Edits to a minibinder against a bacterial acyltransferase

Target, a bacterial acyltransferase or one domain of it: MEFINPSNISIGDNVVINKKVLLDGRGGKLVIGNNVDIAQEVNIWTLEHDVNDNMHKEKPGDVIIEDFVWIASRVTILPGVKIGKGAVVACGAVVTKDVPSLSIVGGIPARIIGYRKNNLSYKLDYSPWFQ

Starting binder: DDWWIIEINDRAMIWKTQEKALEALKEMQDYFRSKGYEIEYLTDEEDEKAFEVNGQEVRFRRYQ

Predicted structure:
Amino acid sequence: MEFINPSNISIGDNVVINKKVLLDGRGGKLVIGNNVDIAQEVNIWTLEHDVNDNMHKEKPGDVIIEDFVWIASRVTILPGVKIGKGAVVACGAVVTKDVPSLSIVGGIPARIIGYRKNNLSYKLDYSPWFQ
Amino acid sequence: DDWWIIEINDRAMIWKTQEKALEALKEMQDYFRSKGYEIEYLTDEEDEKAFEVNGQEVRFRRYQ
């Protein structure tokens, strides 16, 4: 996993991070809650560049990942996005806008494709790694 | 702004405090012992531990 400017990154408890995950704190605060599961090759950006600027100037934004969020493999999160409590982001999605709590989003750009039926009473732990 | 991590292969779990990470480590080791595995420490320092279990290296450390 890689942290860019970690002084702007806050991570809660019981957070699982898989290989080749990138967490970017350069453009703003990245806040990750508790019981968040981040699969492999996920990139979370707080900084992008303005396509409408001839010099490609920086375009910052905070990112908030609330509790019990599950982000599947190869997802990209763009600056300024809030992912609501218990939301699921499907494999390969590019998230450009806020994701409502308990929603399931997918695609490029990500859209709601369903809703999670879970009471969010679990605690992420090591057990799945050894079963 | 230090985090505490337990790493196994290419996965990590993260906690805000050493106390919570140590609780999780103890639970993990108790689980392995209950399955009949032996835990062999490679390093056992206050702020860094590494051990081998079932052919896998487990590393506990502060992330800075």
């Amino acid at each position: 996993m890689e942290f860019i400017n970690p002084s702007n990154i806050s991570i809660g408890d019981n957070v699982v991070i898989n290989k080749k995950v990138l967490l970017d704190g350069r453009g703003g605060k990245l806040v990750i809650g508790n019981n968040v599961d981040i699969a492999q090759e996920v990139n979370i950006w707080t900084l992008e560049h303005d396509v409408n600027d001839n010099m490609h100037k920086e375009k910052p934004g905070d990112v908030i990942i609330e509790d019990f969020v599950w982000i599947a493999s190869r997802v990209t999160i763009l600056p300024g996005v809030k992912i609501g409590k218990g939301a699921v982001v499907a494999c390969g999605a590019v998230v450009t806008k806020d994701v409502p709590s308990l929603s399931i989003v997918g695609g490029i750009p990500a859209r709601i494709i369903g809703y999670r039926k879970n009471n969010l009473s679990y605690k992420l732990d090591y057990s799945p790694w050894f079963q | 702004d230090d985090w505490w991590i337990i790493e196994i292969n290419d996965r990590a779990m993260i906690w805000k405090t050493q106390e919570k990470a140590l609780e999780a480590l103890k639970e993990m080791q108790d689980y392995f012992r209950s399955k009949g595995y032996e835990i062999e420490y490679l390093t056992d320092e206050e702020d860094e531990k590494a051990f081998e279990v079932n052919g896998q290296e487990v590393r506990f450390r502060r992330y800075q």

All structures and binding effects described here are predictions from computer-generated interfaces, not measurements.

Round 1. The edits are I5V, I14W and Q56D. Binder Ile14 packs against target Met1, Ile11 and Ile17 and pairs its backbone with Asn14 and Val15, while binder Ile5 and Gln56 only graze the target. The variant is predicted to keep about the same affinity, and the starting design is retained. Trp14 preserves the pairing and also reaches target Phe3 and Val15, but binder Arg11 loses its hydrogen bond to target Asn18. The site appears to accept a larger hydrophobic group without clear benefit.

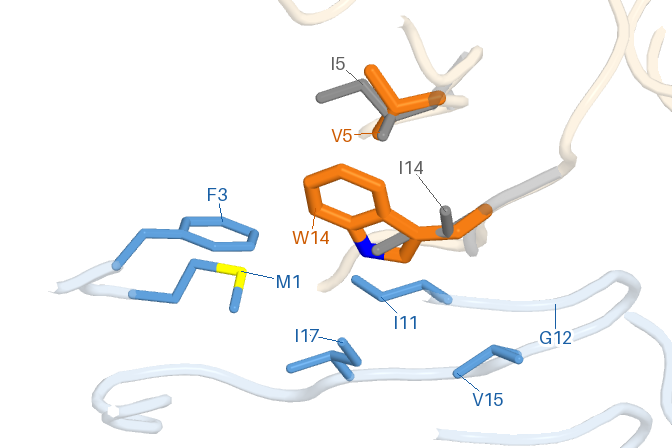
I14W and I5V near target Met1, Phe3, Ile11 and Ile17, with old side chains in gray, new ones in orange and target residues in blue. In every panel, a dashed line is a polar contact in that particular model; the description keeps to bonds found in a majority of the models.

Round 2. The edits are W3Y and D10W, both in loops. Binder Trp3 lies against target Phe3, Pro6, Ile9 and Ile11, and binder Asp10 contacts target Lys19, partly through a backbone hydrogen bond. Together they produce no net change in predicted binding and are not kept. Tyr3 packs less widely but hydrogen-bonds to the backbone of target Ile9 and Ile11, which may compensate. Trp10 keeps the Lys19 contacts.

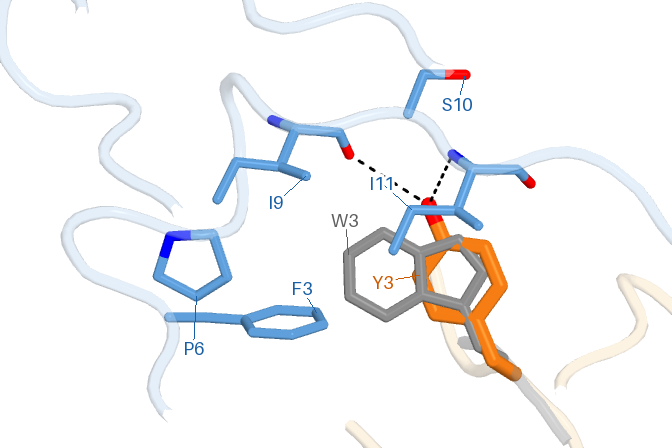
W3Y beside target Phe3, Pro6, Ile9 and Ile11.

Round 3. R11Q replaces a strand arginine that hydrogen-bonds to target Asn18 and rests against Asn18 and Trp129. The edit leaves computed binding much as it is and is set aside. Gln11 still touches Asn18 and now hydrogen-bonds to Trp129, suggesting that the positive charge is dispensable.

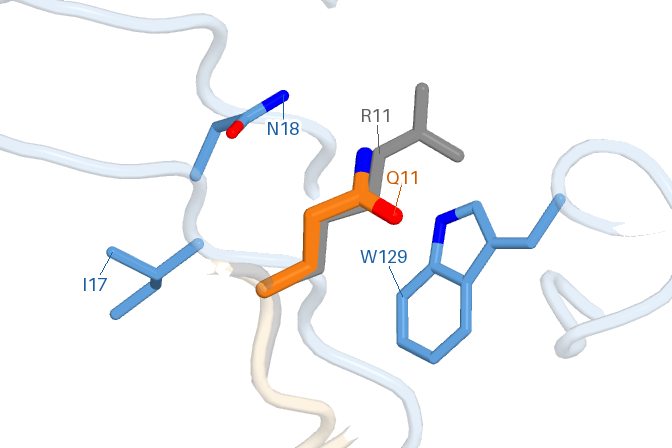
R11Q beside target Ile17, Asn18 and Trp129.

Round 4. The edits are W3D, I5F and I14N. Binder Trp3 and Ile14 cover the hydrophobic patch around target Ile11, and binder Ile5 brushes target Met1. Set against the best design so far, the variant is far inferior in predicted binding and is dropped. No reliable bound structure emerges. Placing polar groups against this patch is a plausible cause, though no edit is tested separately.

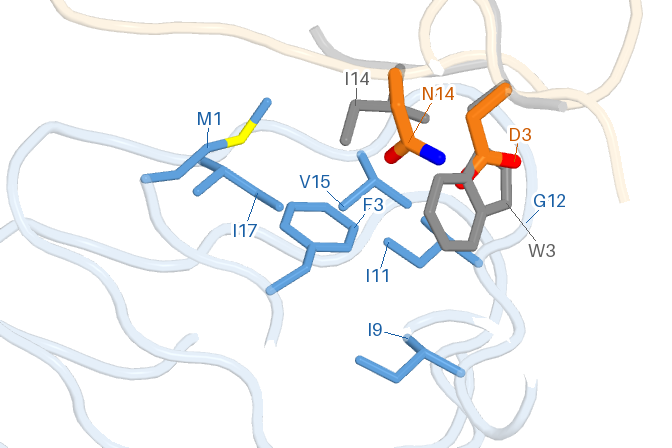
I14N and W3D, with the variant laid onto the earlier design's pose, near target Met1, Phe3, Ile11 and Ile17.

Round 5. W3L and D10Y change the binder tryptophan beside target Phe3 and the aspartate beside target Lys19. Carrying both, the binder is expected to attach less firmly, and they are discarded. Its placement on the target is uncertain. Since position 10 accepts an aromatic residue in round 2, the smaller, non-aromatic Leu3 is the likelier cause.

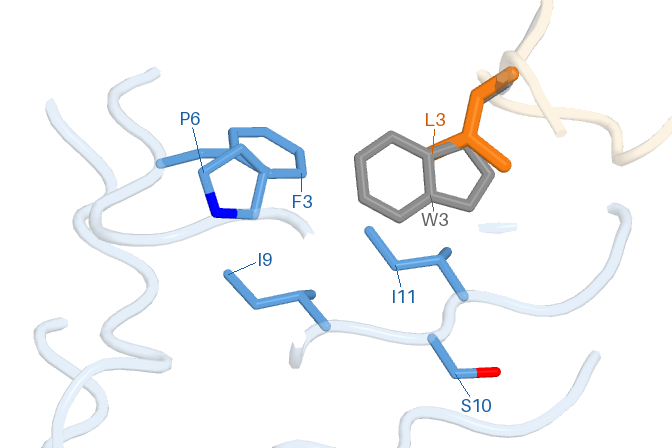
W3L beside target Phe3, Pro6, Ile9 and Ile11.

Round 6. The edits are D10P, Y31D and F32S. Binder Asp10 bonds to the backbone of target Lys19, while Tyr31 and Phe32, on the binder's helix, meet target Tyr126 and Phe130 respectively. The variant is predicted to be about as able to bind and is not adopted. Pro10, which has no amide hydrogen, loses the backbone bond. Asp31 still touches Tyr126, and Ser32 makes no lasting contact. The lost interactions seem to matter little in this design.

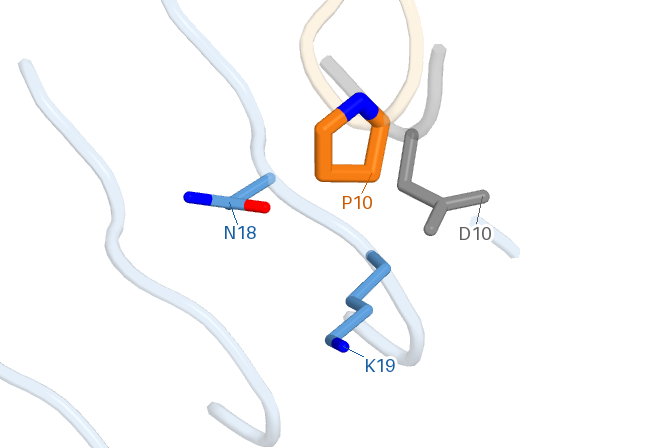
D10P beside target Asn18 and Lys19.

Round 7. The edits are K16R, F32Y and Y63M. Binder Lys16 sits against target Gly12 and Asp13, Phe32 against target Phe130, and Tyr63 against target Met1 and Phe3. The variant loses predicted affinity and is not kept. With no dependable pose, the contacts cannot explain why these fairly mild changes are unfavorable together.

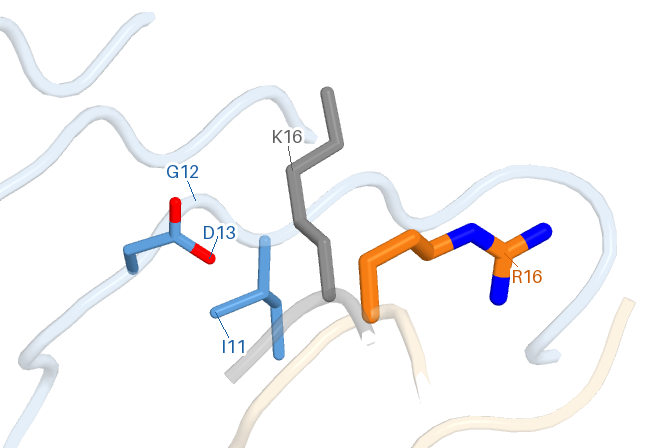
K16R beside target Ile11, Gly12 and Asp13.

Round 8. The edits are R11W, W15L and F32L. Binder Arg11 touches target Asn18 and Trp129, Trp15 touches target Asp13, and Phe32 touches target Phe130. Introduced into the best design so far, they produce a loss in computed binding and are dropped. The bound arrangement is unresolved. Crowding by Trp11 or reduced packing by the leucines could be responsible.

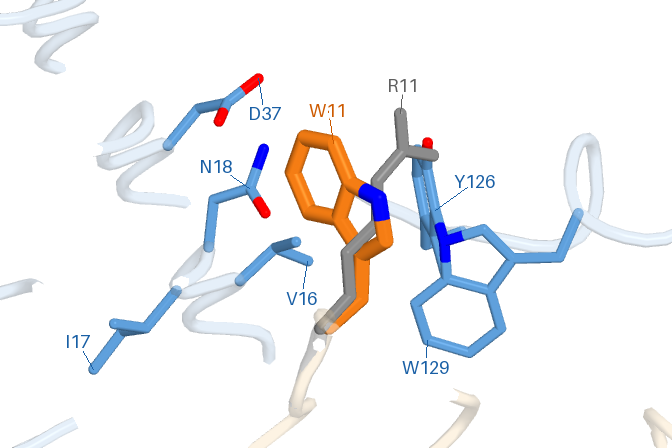
R11W near target Val16, Asn18, Tyr126 and Trp129.

Round 9. R11N and K16M replace the binder arginine bonded to target Asn18 and the lysine whose backbone bonds to target Asp13. Their predicted effect is to weaken binding, and neither is retained. No trustworthy pose results. Lost charge at position 11 is an unlikely explanation on its own, given round 3, but the two edits cannot be separated.

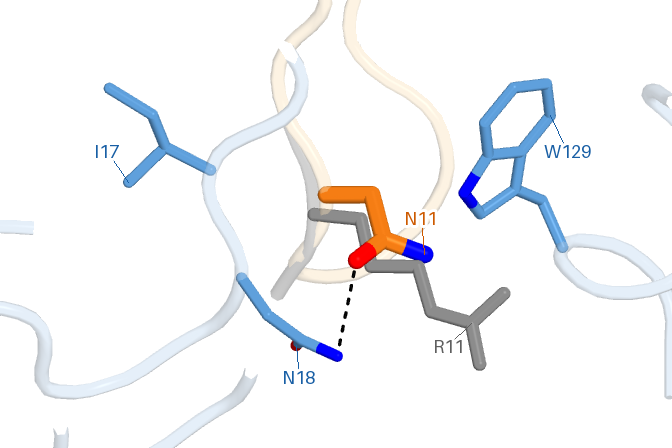
R11N beside target Ile17, Asn18 and Trp129.

Round 10. M28Y alters a binder helix residue that packs against target Tyr126 and shares a backbone hydrogen bond with it. Compared with the best design so far, its modelled binding is inferior, so methionine stays. The variant has no well-defined pose. A rigid ring may fit the target's aromatic cluster less readily than a flexible methionine.

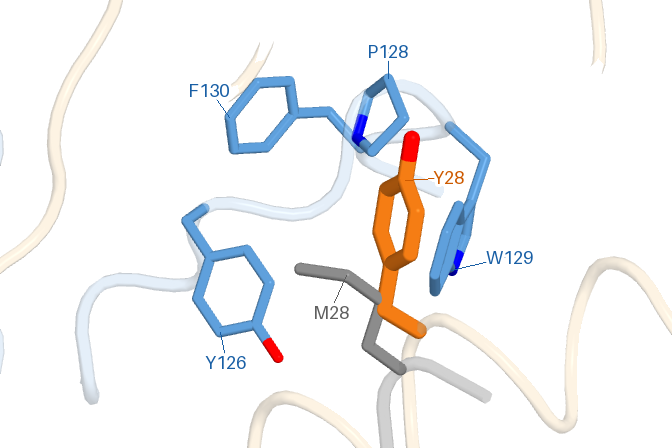
M28Y near target Tyr126, Pro128, Trp129 and Phe130.

Round 11. K20L replaces a binder helix lysine that forms a salt bridge with target Asp13. With this edit the binder is predicted to attach less firmly, and lysine is retained. The variant cannot be placed with confidence. Leucine offers the aspartate no countercharge, which probably accounts for the loss.

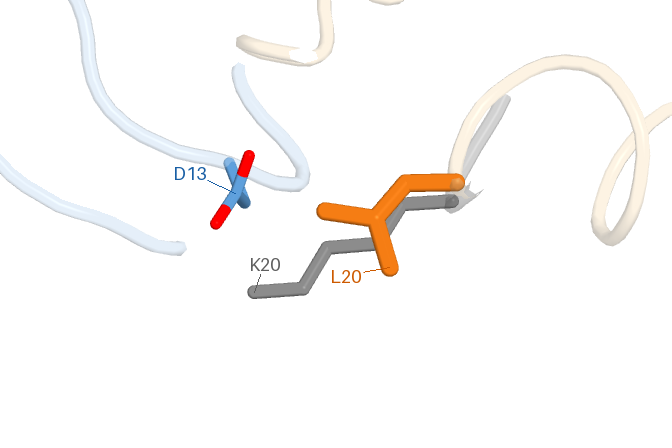
K20L beside target Asp13.

Round 12. D1E lengthens the binder's first residue, an aspartate with no stable target contact. The edit is expected to leave the binder about as able to bind and is not carried forward. Glu1 likewise finds no partner, consistent with an exchange that preserves the negative charge.

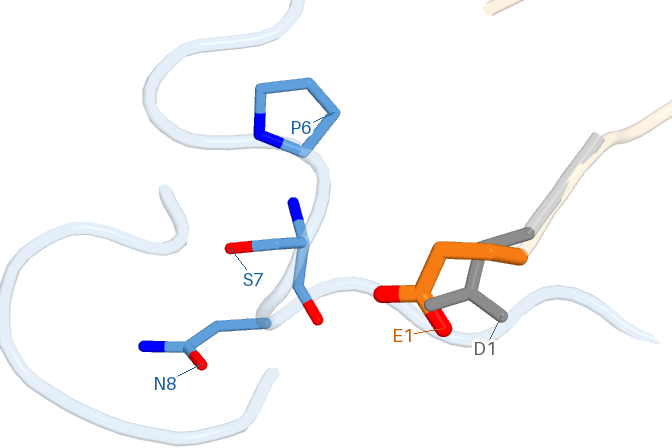
D1E near target Pro6, Ser7 and Asn8.

Round 13. The edits are N9E, D10G and R11V. Binder Asn9 makes no regular contact, Asp10 meets target Lys19, and Arg11 meets target Asn18 and Trp129. The variant gains predicted affinity and becomes the best design so far. Val11 packs against target Asn18 and Tyr126, while Glu9 and Gly10 touch the target only lightly, near Lys19. Valine favors strands and glycine can ease a turn, so the segment may sit more comfortably, but the gain belongs to the set as a whole.

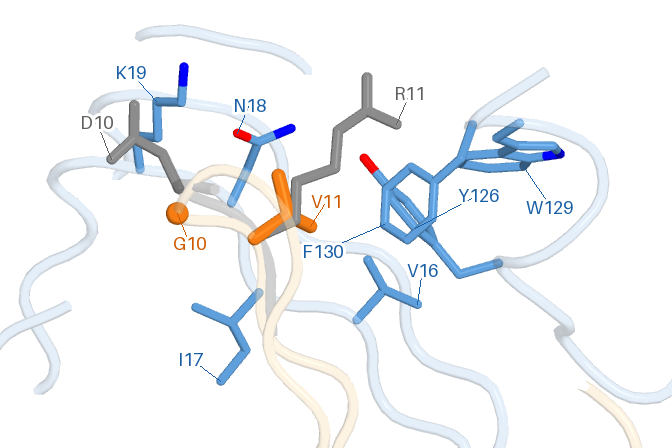
R11V and D10G near target Asn18, Lys19, Tyr126 and Trp129.

Round 14. The edits are M13Y, I14F and K20E. Binder Met13 now lies against target Val16, Asp125 and Tyr126, Ile14 against the patch around target Ile11, and Lys20 against target Asp13. They produce a large loss in predicted binding and are discarded. No credible pose is obtained. Glu20 would put like charges together at Asp13, a likely cause in view of round 11, although the new rings may contribute.

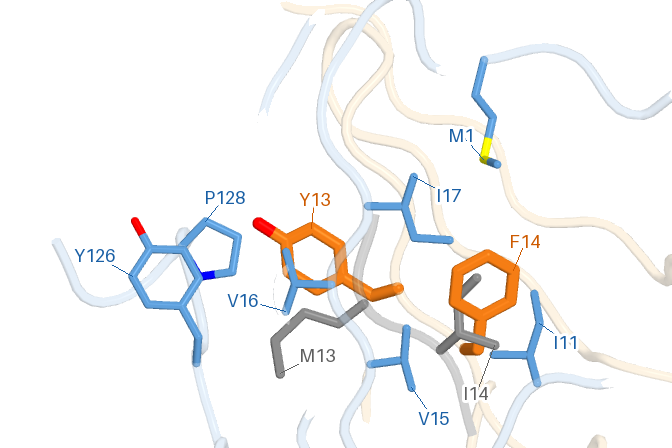
I14F and M13Y near target Ile11, Val16, Ile17 and Tyr126.

Round 15. The edits are K16T and Y31R. Binder Lys16 contacts target Gly12 and Asp13, bonding to the latter through its backbone, and Tyr31 now rests on target Gln131. The pair strengthens computed binding, and both are carried forward. Thr16 keeps the earlier contacts and adds a side-chain hydrogen bond to Asp13. Arg31 forms a salt bridge with target Asp125 and packs against Phe130. Each supplies a partner for a target carboxylate, so either or both may help.

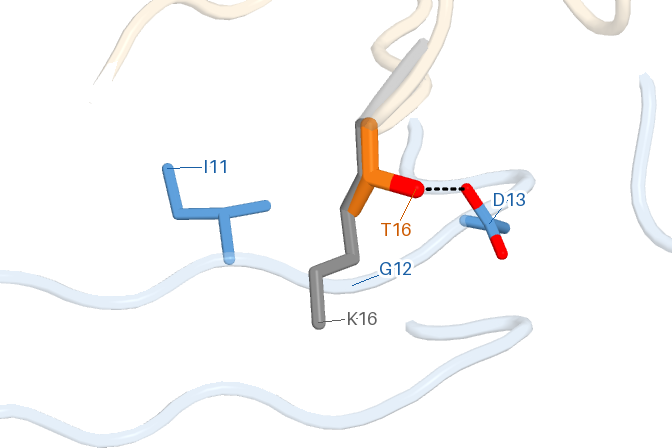
K16T beside target Ile11, Gly12 and Asp13.

Round 16. R31V replaces the binder arginine that pairs with target Asp125 and leans on Phe130. Against the best design so far, predicted binding is far inferior, and arginine stays. Val31 makes no lasting contact, the binder shifts, and binder Val11 and Trp15 lose contacts with target Tyr126 and Asn14 respectively. Arginine's reach and charge appear to anchor this design, although the earlier one, which lacks that salt bridge, tolerates aspartate here in round 6.

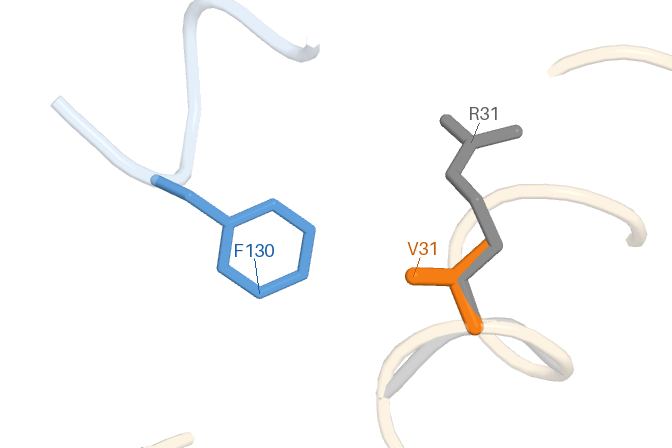
R31V near target Phe130, with the old binder laid onto the new pose.

Round 17. K20Q puts a neutral amide in place of the binder lysine paired with target Asp13. Carrying it, the binder is expected to attach far less firmly, and the edit is dropped. No reliable complex is modelled. Together with the leucine and glutamate variants, this suggests that the site needs a positive charge and that polarity alone is insufficient.

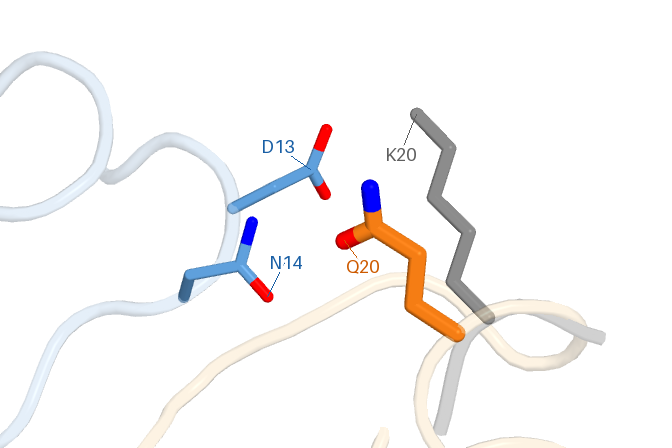
K20Q, with the variant laid onto the earlier design's pose, near target Asp13 and Asn14.

Round 18. D1S changes the binder's first residue, which still has no stable target contact. The edit is predicted to leave the binder far better able to bind, and it is carried forward. Ser1 hydrogen-bonds to the backbone of target Pro6. Elsewhere, binder Ile6 and Val11 gain contact with target Trp129 and binder Met13 with target Asn14, while binder Ile14 leaves target Met1. Unlike aspartate or glutamate, serine can donate a side-chain hydrogen bond, which may help seat the binder, though one bond may not explain so large a gain.

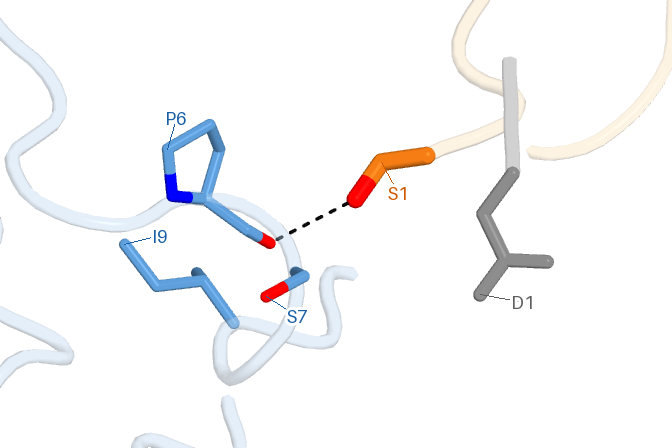
D1S near target Pro6, Ser7 and Ile9.

Round 19. The edits are V11R, M13R and R31Y. Binder Val11 and Met13 both pack against target Tyr126 and Trp129, among other residues, and Arg31 pairs with target Asp125. The variant loses a great deal of predicted affinity and is not kept. Arg11 and Arg13 hydrogen-bond to the target's Pro128 backbone and Asn14 respectively, but neither packs on Tyr126. Tyr31 touches target Tyr126 and Ser127 and forms no salt bridge. The new bonds probably fail to make up for the lost packing and charge pair.

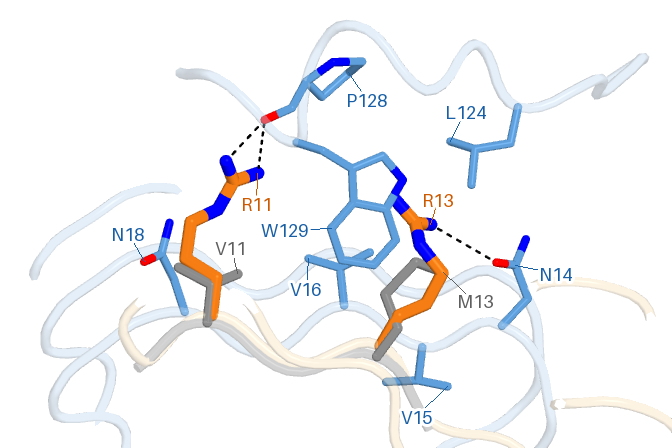
M13R and V11R near target Asn14, Val16, Asn18, Pro128 and Trp129.

The best design overall comes from round 18 and carries D1S, N9E, D10G, R11V, K16T and Y31R. Its predicted binding is far better than that of the starting design, and its interface is modelled with confidence.

Final binder: SDWWIIEIEGVAMIWTTQEKALEALKEMQDRFRSKGYEIEYLTDEEDEKAFEVNGQEVRFRRYQ

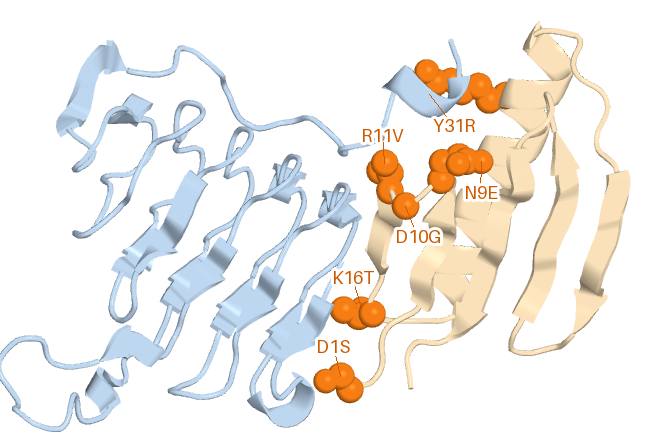
The whole final complex, with the target in pale blue, the binder in pale orange and the side chains that differ from the start as orange spheres.

The predictions favor a binder that pairs a strand with the target's backbone, through binder Ala12 to target Ile17 and binder Ile14 to target Asn14 and Val15, and covers the hydrophobic surface on either side. On one side, an aromatic residue at binder position 3 and a hydrophobic one at 14 meet the patch formed by target Phe3, Ile9, Ile11 and Ile17. On the other, binder Ile6, Ile8, Val11, Met13, Met28 and Phe32 gather around target Tyr126, Trp129 and Phe130.

Among polar positions, single edits give the clearest support to lysine at binder position 20 for target Asp13, arginine at 31 for target Asp125, and serine at 1 for the backbone of target Pro6. Threonine at 16 and the Glu9, Gly10, Val11 segment are favored only as parts of combined edits.

The predictions argue against removing either of those salt bridges, keeping an acid at binder position 1 or placing tyrosine at 28. With less certainty, because the edits come in groups, they also disfavor leucine at 3, small polar residues at 3 and 14, and arginines at 11 and 13.